# An antibody Fv against UPF0751 protein DSY4013

A loop lysine, ringed by acidic side chains from both antibody chains, sits at the centre of this site on UPF0751 protein DSY4013 from Desulfitobacterium hafniense. Nothing here has been assayed: structures and binding outcomes alike are computed.

Target: MRIAIVGGQNHNQETYGKLLGKTGRVEIHFYDGIPKKHNKRNLEKLIKDVDLVIVILGACSHASMWDTKKAAKKCHKEVLFSRGIGISSIVKQIAGKLAYTA

Starting Fv: VH: QVQLVESGGGVVRPGRSLRLSCAASGFTFSDDDVNWVRQAPGKGLEWVAYIDDDGDYKYYRDSVKGRFTISRDDSKNTLYLQMNSLRTEDTAVYYCARERSYDDDDSDDPDDRPVWGLGTTVTVSS VL: DIVMTQSPLSLSVTPGEPASISCRSSQSLLDSDGKYYLDWYLQKPGHSPQLLIYLASNRDSGVPDRFSGSGSGTEYTLKISRVEAEDVGVYYCMQDYYAEETFGQGTKLEIK

Folding the sequences together gives this model.
């Protein structure tokens, strides 16, 4: 399962891999939450290739959240919103999603 | 032939308004991000405003926020800049410019090159 | 706002000799797609600006091979291997990292 985390910190890749390794194969792609000019195009390319999108509300600008929602709708991908920025809260949401789709 | 033509420039007194138009021919605006860029006499290039292909995002330089409004009418293939409360420092040649496309990683080249108009002159003086 | 600083601001070159223009940005122009959003424009006397180099190092269609761009992060260079009379004008670097674009001050190139 490939997952995009918008507003996540890419230096946490290894921690996510350890916490999720027991629940199945998960590949995590981070995207910053900064409102940059080319986000719309770049998020579409990223989201097209993932199964699930997670937006970290506290770490994502309004513009980046909007771009993410539009790209996910265009690519027919599910978006989950996380109010917590803690890795374990996000892992619980991912693990719950894996249990549902398995 | 791909072309952008600006119009609507002129001489006005401070505090008045002008509406600039930018008409596209040879291509369809609906796929493109577009800017207004200005150049005061003897000065460098200065970005003014941006609108994306959907019209969802509009950005302005700080000195024109609240006074200028960018808009697009894709059915007329035309970009607009409404300029209210004009000041002498707004005196410039105004260009409209199509952004280049970055969607083709394959190379080279499409017809997605940037396009600049010839400019329209706005003079704001007492 | 990203501040773009060019040097030199004026350049006088003998035909056939090389020229080099530097551009420094106040922050990195590297985006998440691995690309550096720095463009170079030439404005010839009496004309609209024309794109020369995009994404730091790619020549736009029809731009002669004597023009090349390089750089990364916050420091970028435009080089002309052999200056010709038609290269006269003002060169601008521009950041395309944010929608709020900013230009360098311009570098005027003249022939000696």
């Amino acid at each position: 399962m490939r997952i995009a985390i918008v507003g996540g910190q890419n230096h946490n890749q290894e921690t996510y891999g350890k916490l999720l390794g027991k629940t199945g194969r998960v590949e995590i792609h981070f995207y910053d939450g900064i409102p940059k000019k080319h986000n719309k195009r770049n998020l579409e390319k990223l989201i097209k290739d993932v199964d699930l999108v997670i937006v970290i509300l506290g770490a994502c600008s309004h513009a980046s959240m909007w771009d993410t929602k539009k790209a996910a709708k265009k690519c027919h991908k599910e978006v989950l919103f996380s109010r917590g920025i803690g890795i374990s809260s996000i892992v619980k949401q991912i693990a719950g999603k894996l249990a549902y789709t398995a | 032939q791909v072309q952008l033509v600006e119009s609507g420039g002129g001489v006005v007194r401070p505090g008045r308004s002008l509406r600039l138009s930018c008409a596209a021919s040879g291509f369809t605006f609906s796929d493109d991000d577009v800017n207004w860029v200005r150049q005061a006499p003897g000065k460098g290039l200065e970005w003014v405003a941006y609108i994306d292909d959907d019209g969802d995002y509009k950005y302005y330089r700080d000195s024109v926020k609240g006074r200028f409004t960018i808009s697009r009418d894709d059915s007329k293939n035309t970009l607009y800049l409404q300029m209210n409360s004009l000041r002498t420092e707004d005196t410039a040649v105004y260009y409209c410019a199509r952004e280049r496309s970055y969607d083709d990683d394959d190379s080279d080249d499409p017809d997605d090159r940037p396009v600049w108009g010839l400019g329209t002159t706005v003079t704001v003086s007492s | 706002d990203i501040v773009m600083t060019q040097s030199p601001l004026s350049l006088s070159v003998t035909p056939g000799e090389p020229a080099s223009i530097s551009c420094r940005s106040s922050q990195s122009l590297l985006d998440s797609d691995g690309k550096y959003y720095l463009d170079w424009y030439l404005q010839k006397p009496g004309h609209s600006p024309q794109l020369l180099i995009y994404l730091a190092s790619n020549r736009d269609s029809g731009v002669p091979d004597r023009f090349s761009g390089s750089g990364s992060g916050t420091e970028y260079t435009l080089k002309i291997s052999r200056v010709e009379a038609e290269d006269v004008g003002v060169y601008y670097c521009m950041q395309d990292y944010y929608a709020e674009e900013t230009f360098g001050q311009g570098t005027k190139l003249e022939i000696k």

Numbering is sequential along each chain. Binder residues are marked heavy or light; all others, including that lysine, Lys37, are the target's. Each variant is made from, and compared with, the parent, the best design so far.

## Heavy D53E + light S32L + light Y37Q

In summary, this variant is a large predicted setback. In the parent, heavy Asp53 pairs with Lys40, light Ser32 hydrogen-bonds to Tyr31, and light Tyr37 engages His38 and Arg41. The variant cannot be placed reliably, so disruption of these contacts is only an inference.

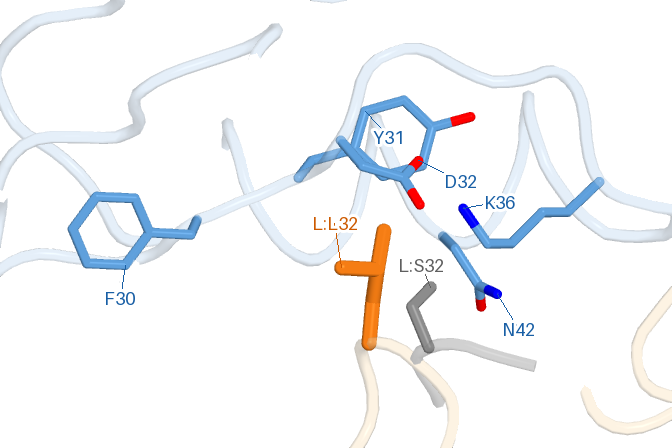
Light S32L near Tyr31 and Asp32, with the old side chain gray, the new one orange and target residues blue. These views use one predicted model apiece and draw its polar contacts as dashes; only those that persist from model to model count as bonds in the text.

## Light D33E + light Y98R

With these swaps, the Fv is expected to bind much as before. Light Glu33 leaves Arg41 and Asn42 for Tyr31, while light Arg98 trades Lys36 packing for a hydrogen bond to the Pro35 backbone. Heavy Asp33 picks up Arg41, perhaps compensating. The parent stays.

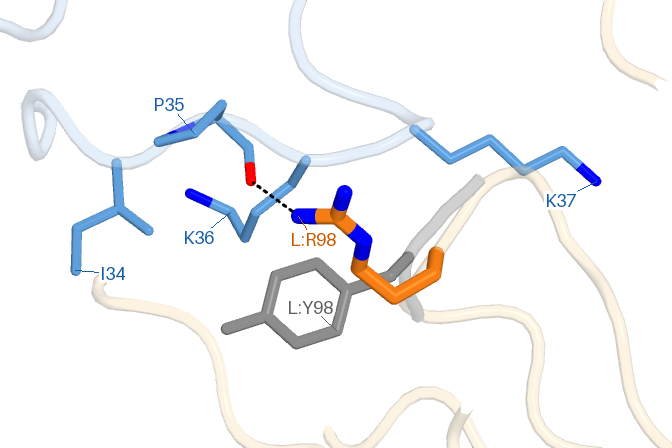
Light Y98R beside Pro35 and Lys36.

## Heavy D56Y + light D31E

Predicted affinity falls far below the parent's, and no dependable complex emerges. Tyrosine removes the charge that heavy Asp56 offers Lys70, and glutamate lengthens the light-chain acid paired with Lys36. Either could be responsible.

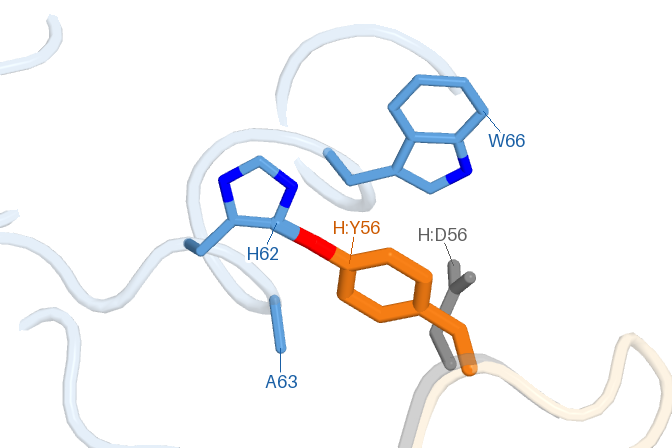
Heavy D56Y near His62, Ala63 and Trp66, with the old binder laid onto the new pose.

## Heavy Y57P + heavy D103W + light A99E

This variant is modelled to associate far less readily, and its placement is uncertain. Proline cannot reproduce the contacts of heavy Tyr57 with helical Ala63, Trp66 and Asp67. The other swaps add bulk where heavy Asp103 grazes Arg41 and light Ala99 meets Lys37, so crowding is also possible.

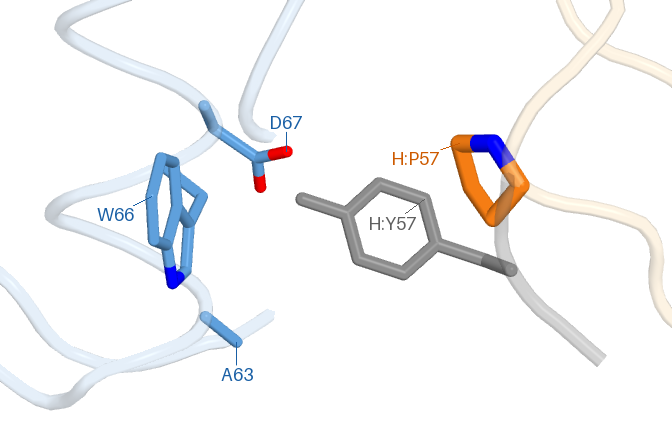
Heavy Y57P with Ala63, Trp66 and Asp67.

## Heavy P114A + light Y97L

Here the prediction is better binding. Light Leu97 keeps tyrosine's packing against Lys36 and its backbone hydrogen bond with Lys37, suggesting the ring is dispensable. Heavy position 114 has no lasting target contact either way. Elsewhere, light Ser32 and light Tyr37 gain hydrogen bonds to the Asp32 backbone and Asn42, respectively, while light Asp33 loses its Arg41 salt bridge. Neither swap can be credited alone, and both carry forward.

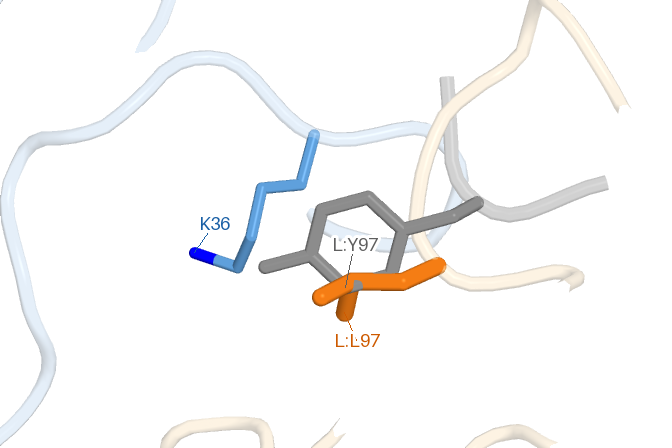
Light Y97L beside Lys36.

## Heavy Y57H + heavy S101K

This pair amounts to a neutral change in the prediction. Heavy His57 keeps tyrosine's hydrogen bond to Asp67 without the packing, and heavy position 101 forms no stable contact before or after. The parent stays.

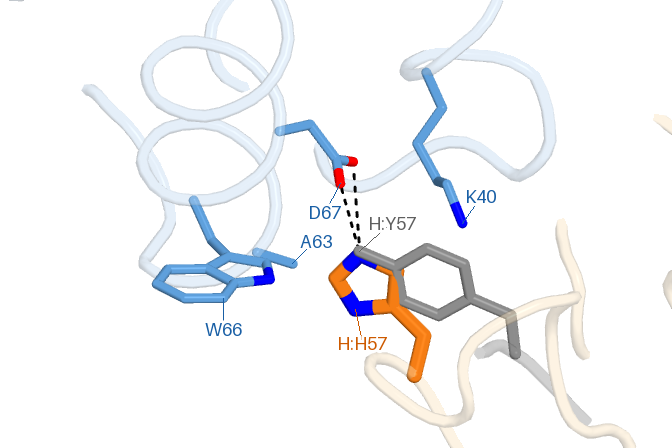
Heavy Y57H with Ala63, Trp66 and Asp67.

## Heavy D32S + heavy E99D + heavy S107D

With these swaps, modelled binding is about the same. The shorter heavy Asp99 still pairs with Lys37, and the other two positions remain without steady partners. Hydrogen bonds gained elsewhere, to Ala63 and Lys45, bring no clear benefit, and the parent stays.

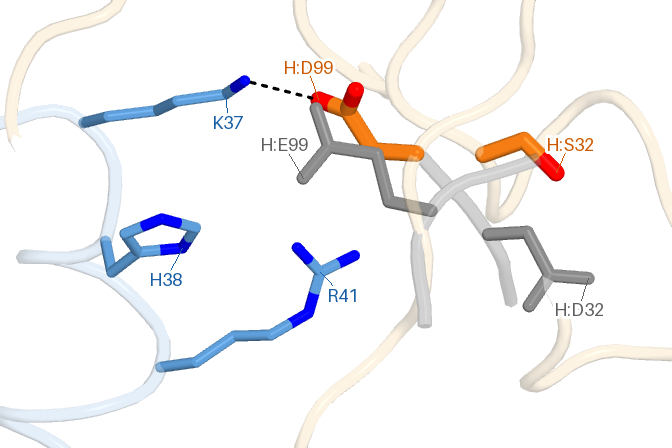
Heavy E99D + heavy D32S with Lys37, His38 and Arg41.

## Heavy Y57H + heavy E99D + light E101K

Computed affinity improves, making this the new parent. Heavy His57 holds Asp67 and rests against Ala63, and heavy Asp99 keeps the Lys37 salt bridge. Light Lys101, surprisingly, replaces a salt bridge to Lys37 with a like charge. Gains elsewhere may outweigh that: heavy Asp56 engages Trp66, and light Asp33 recovers Arg41. Both heavy swaps appear in neutral variants above, but nothing isolates the light swap.

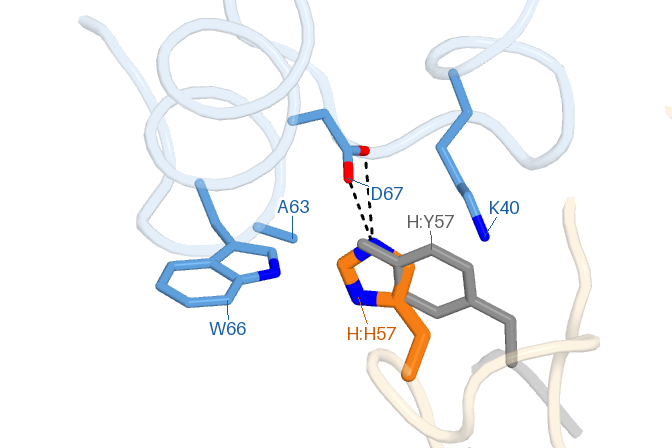
Heavy Y57H among Lys40, Ala63, Trp66 and Asp67.

## Light D31Y + light D33S + light Y98Q

This variant is predicted to associate much less readily, with no trustworthy pose. It removes the acids paired with Lys36 and Arg41, along with the ring lying against Ile34 and Lys36. Poorer charge matching to this basic surface is a plausible cause.

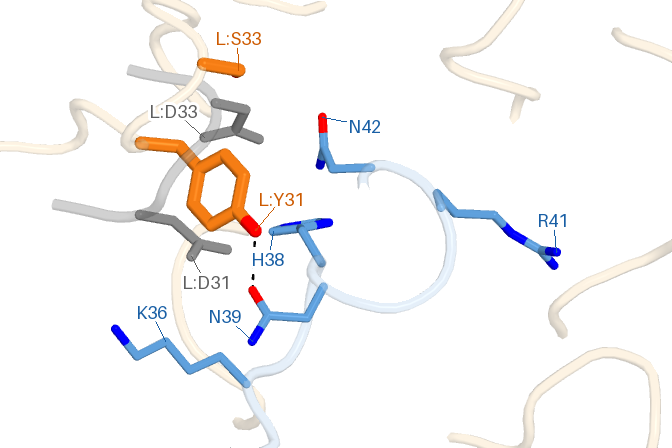
Light D31Y + light D33S near Lys36, Arg41 and Asn42.

## Heavy Y50W + heavy D56Y + light D96F

The upshot is far worse predicted binding and an unresolved interface. In the parent, heavy Tyr50 only brushes Lys37, but light Asp96 forms a salt bridge with it, as heavy Asp56 does with Lys70. Large neutral rings probably substitute poorly for those acids.

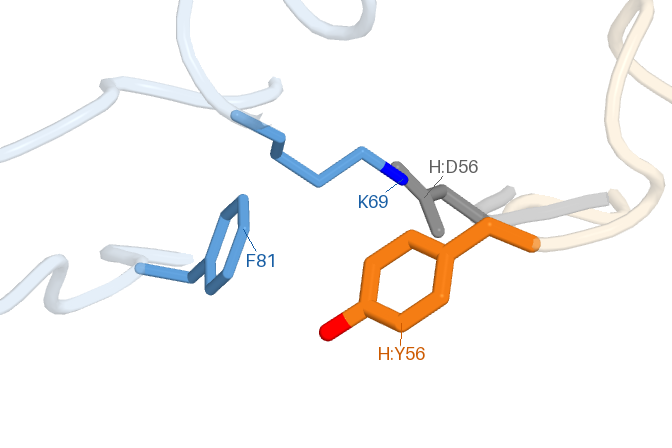
Heavy D56Y near Lys69 and Phe81, with the old binder laid onto the new pose.

## Heavy D99E + light N58Y + light L97Y

Overall, this is a severe computed setback. Two swaps restore starting residues at the Lys36 and Lys37 loop, while light Asn58 has no regular target contact to lose. Without a credible pose, the contacts offer no explanation.

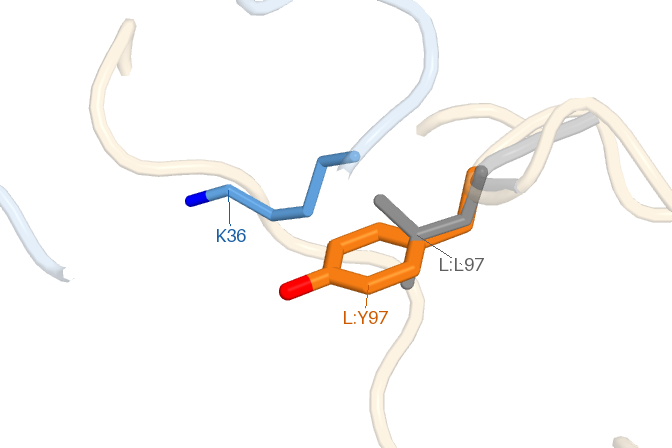
Light L97Y beside Lys36.

## Heavy H57N + light Y98R + light K101E

With these swaps, the Fv is expected to bind far less tightly. Heavy Asn57 keeps Asp67 but loses Ala63, and light Arg98 exchanges Ile34 packing for a bond to the Pro35 backbone. Light Glu101 restores the Lys37 salt bridge, yet heavy Asp56 lets go of Trp66. The lost packing may matter more than the regained charge pair.

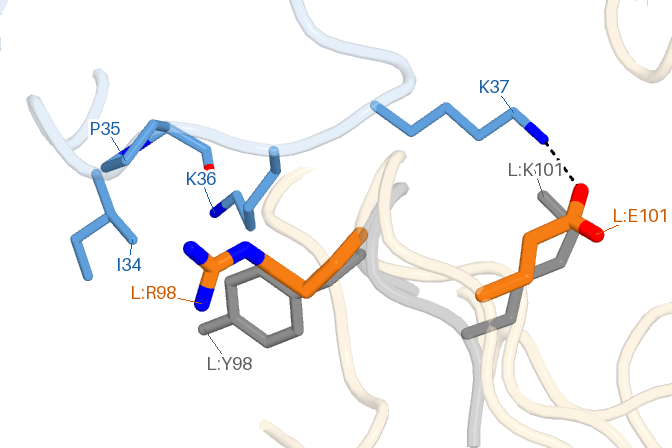
Light Y98R + light K101E along Ile34 to Lys37.

## Heavy H57N + heavy R113L + light Y37P

Modelled affinity drops sharply, and the binding geometry is uncertain. Proline removes the light Tyr37 side chain that holds His38 and Arg41, and may distort its loop. Replacing heavy His57 at Ala63 and Asp67 could contribute, as could an indirect effect from heavy position 113.

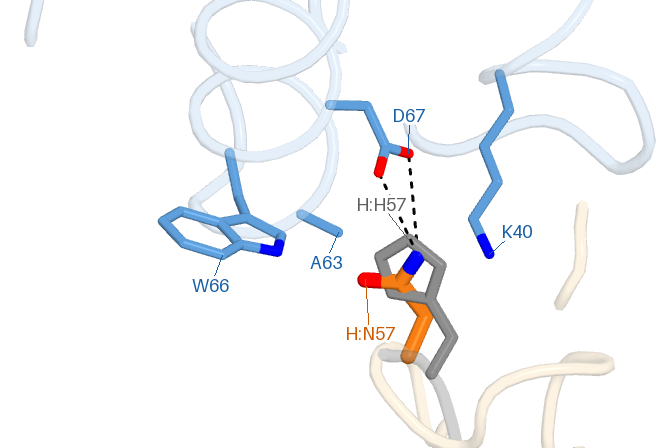
Heavy H57N with Ala63, Trp66 and Asp67.

## Heavy H57R + light L97Y + light K101E

This variant is computed to associate less readily. Heavy Arg57 gives up Ala63 to pair with Asp67 and reach the Lys37 backbone. Light Tyr97 keeps leucine's contacts, and light Glu101 pairs with Lys37. Heavy Asp56 again loses Trp66, which the added salt bridges may not make up for.

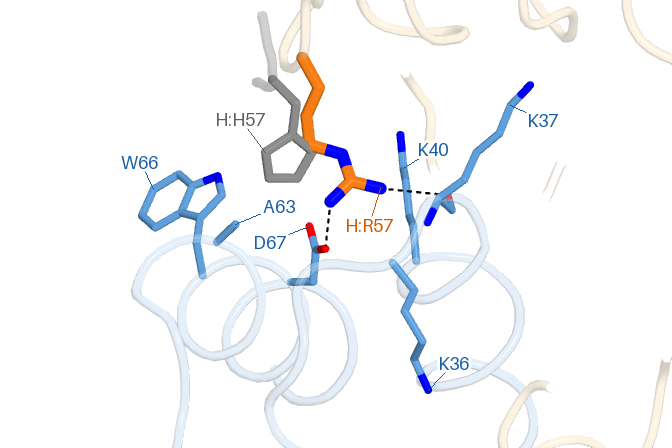
Heavy H57R with Lys37, Ala63 and Asp67.

## Heavy D32S + heavy S101K

Here the prediction is slightly better binding, and both swaps carry forward. Neither position touches the target consistently, before or after, so the contacts leave this small gain unexplained.

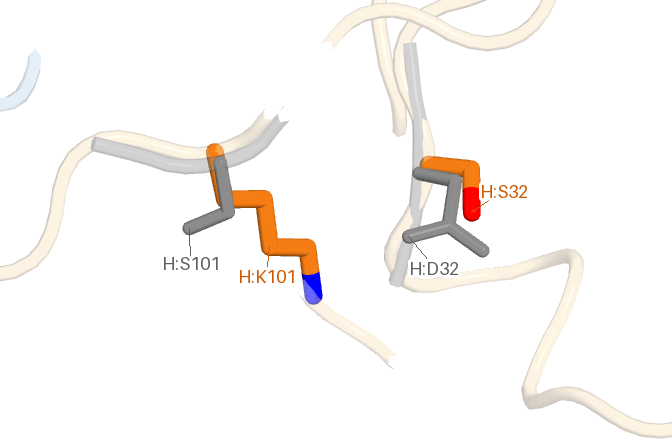
Heavy D32S + heavy S101K, with no target residue close enough to draw.

## Heavy S32D + heavy D99E

In sum, this pair is a large predicted setback. Heavy Glu99 still pairs with Lys37, and heavy position 32 still has no steady partner. Light Lys35 comes near the similarly charged Lys45, but that hardly explains so large a loss.

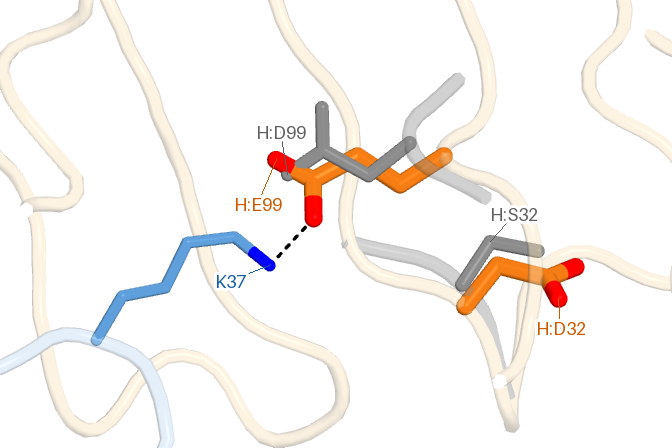
Heavy D99E + heavy S32D with Lys37.

## Heavy Y102E + light L97D + light Y98W

With these swaps, expected binding is far weaker. Heavy Glu102 loses tyrosine's packing on His38 and only skims Arg41 and Lys45. Light Asp97 gains a Lys36 salt bridge but loses the backbone bond with Lys37, and light Trp98 keeps Lys36 but not Ile34. Contacts with Ala63 and Trp66 also go. Added negative charge seems a poor substitute for fit.

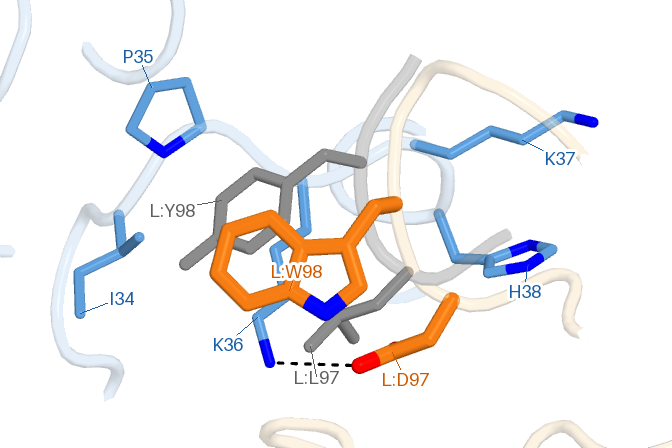
Light L97D + light Y98W along Ile34 to His38.

## The resulting design

The best design is the heavy D32S + heavy S101K variant, predicted to bind far better than the start. Altogether it carries D32S + Y57H + E99D + S101K + P114A on the heavy chain and Y97L + E101K on the light.

Final Fv: VH: QVQLVESGGGVVRPGRSLRLSCAASGFTFSDSDVNWVRQAPGKGLEWVAYIDDDGDHKYYRDSVKGRFTISRDDSKNTLYLQMNSLRTEDTAVYYCARDRKYDDDDSDDPDDRAVWGLGTTVTVSS VL: DIVMTQSPLSLSVTPGEPASISCRSSQSLLDSDGKYYLDWYLQKPGHSPQLLIYLASNRDSGVPDRFSGSGSGTEYTLKISRVEAEDVGVYYCMQDLYAEKTFGQGTKLEIK

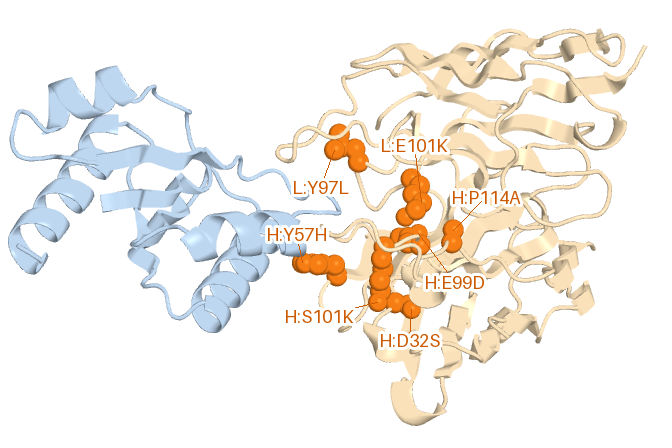
The final complex, target pale blue and binder pale orange, with side chains that differ from the start as orange spheres.

## What this target wants

The predictions favor well-placed acids against this basic site: heavy Asp52, Asp53 and Asp54 for the target's Lys40, heavy Asp56 for Lys70, light Asp31 for Lys36, light Asp33 for Arg41, and heavy Asp99 with light Asp96 for Lys37.

They also favor close packing around those charges. Heavy Tyr102 and light Tyr37 lie against His38, light Leu97 and light Tyr98 against Lys36, and heavy His57 against Ala63 while bonding to Asp67. Contact between heavy Asp56 and Trp66 accompanies the best designs.

The predictions discourage replacing interface acids with aromatics, putting proline in place of contacting tyrosines, and trading packing for extra salt bridges. Variants that return heavy 99 or light 101 to glutamate all fare worse. Every variant combines swaps, so these preferences are firmer for the combinations than for any single residue.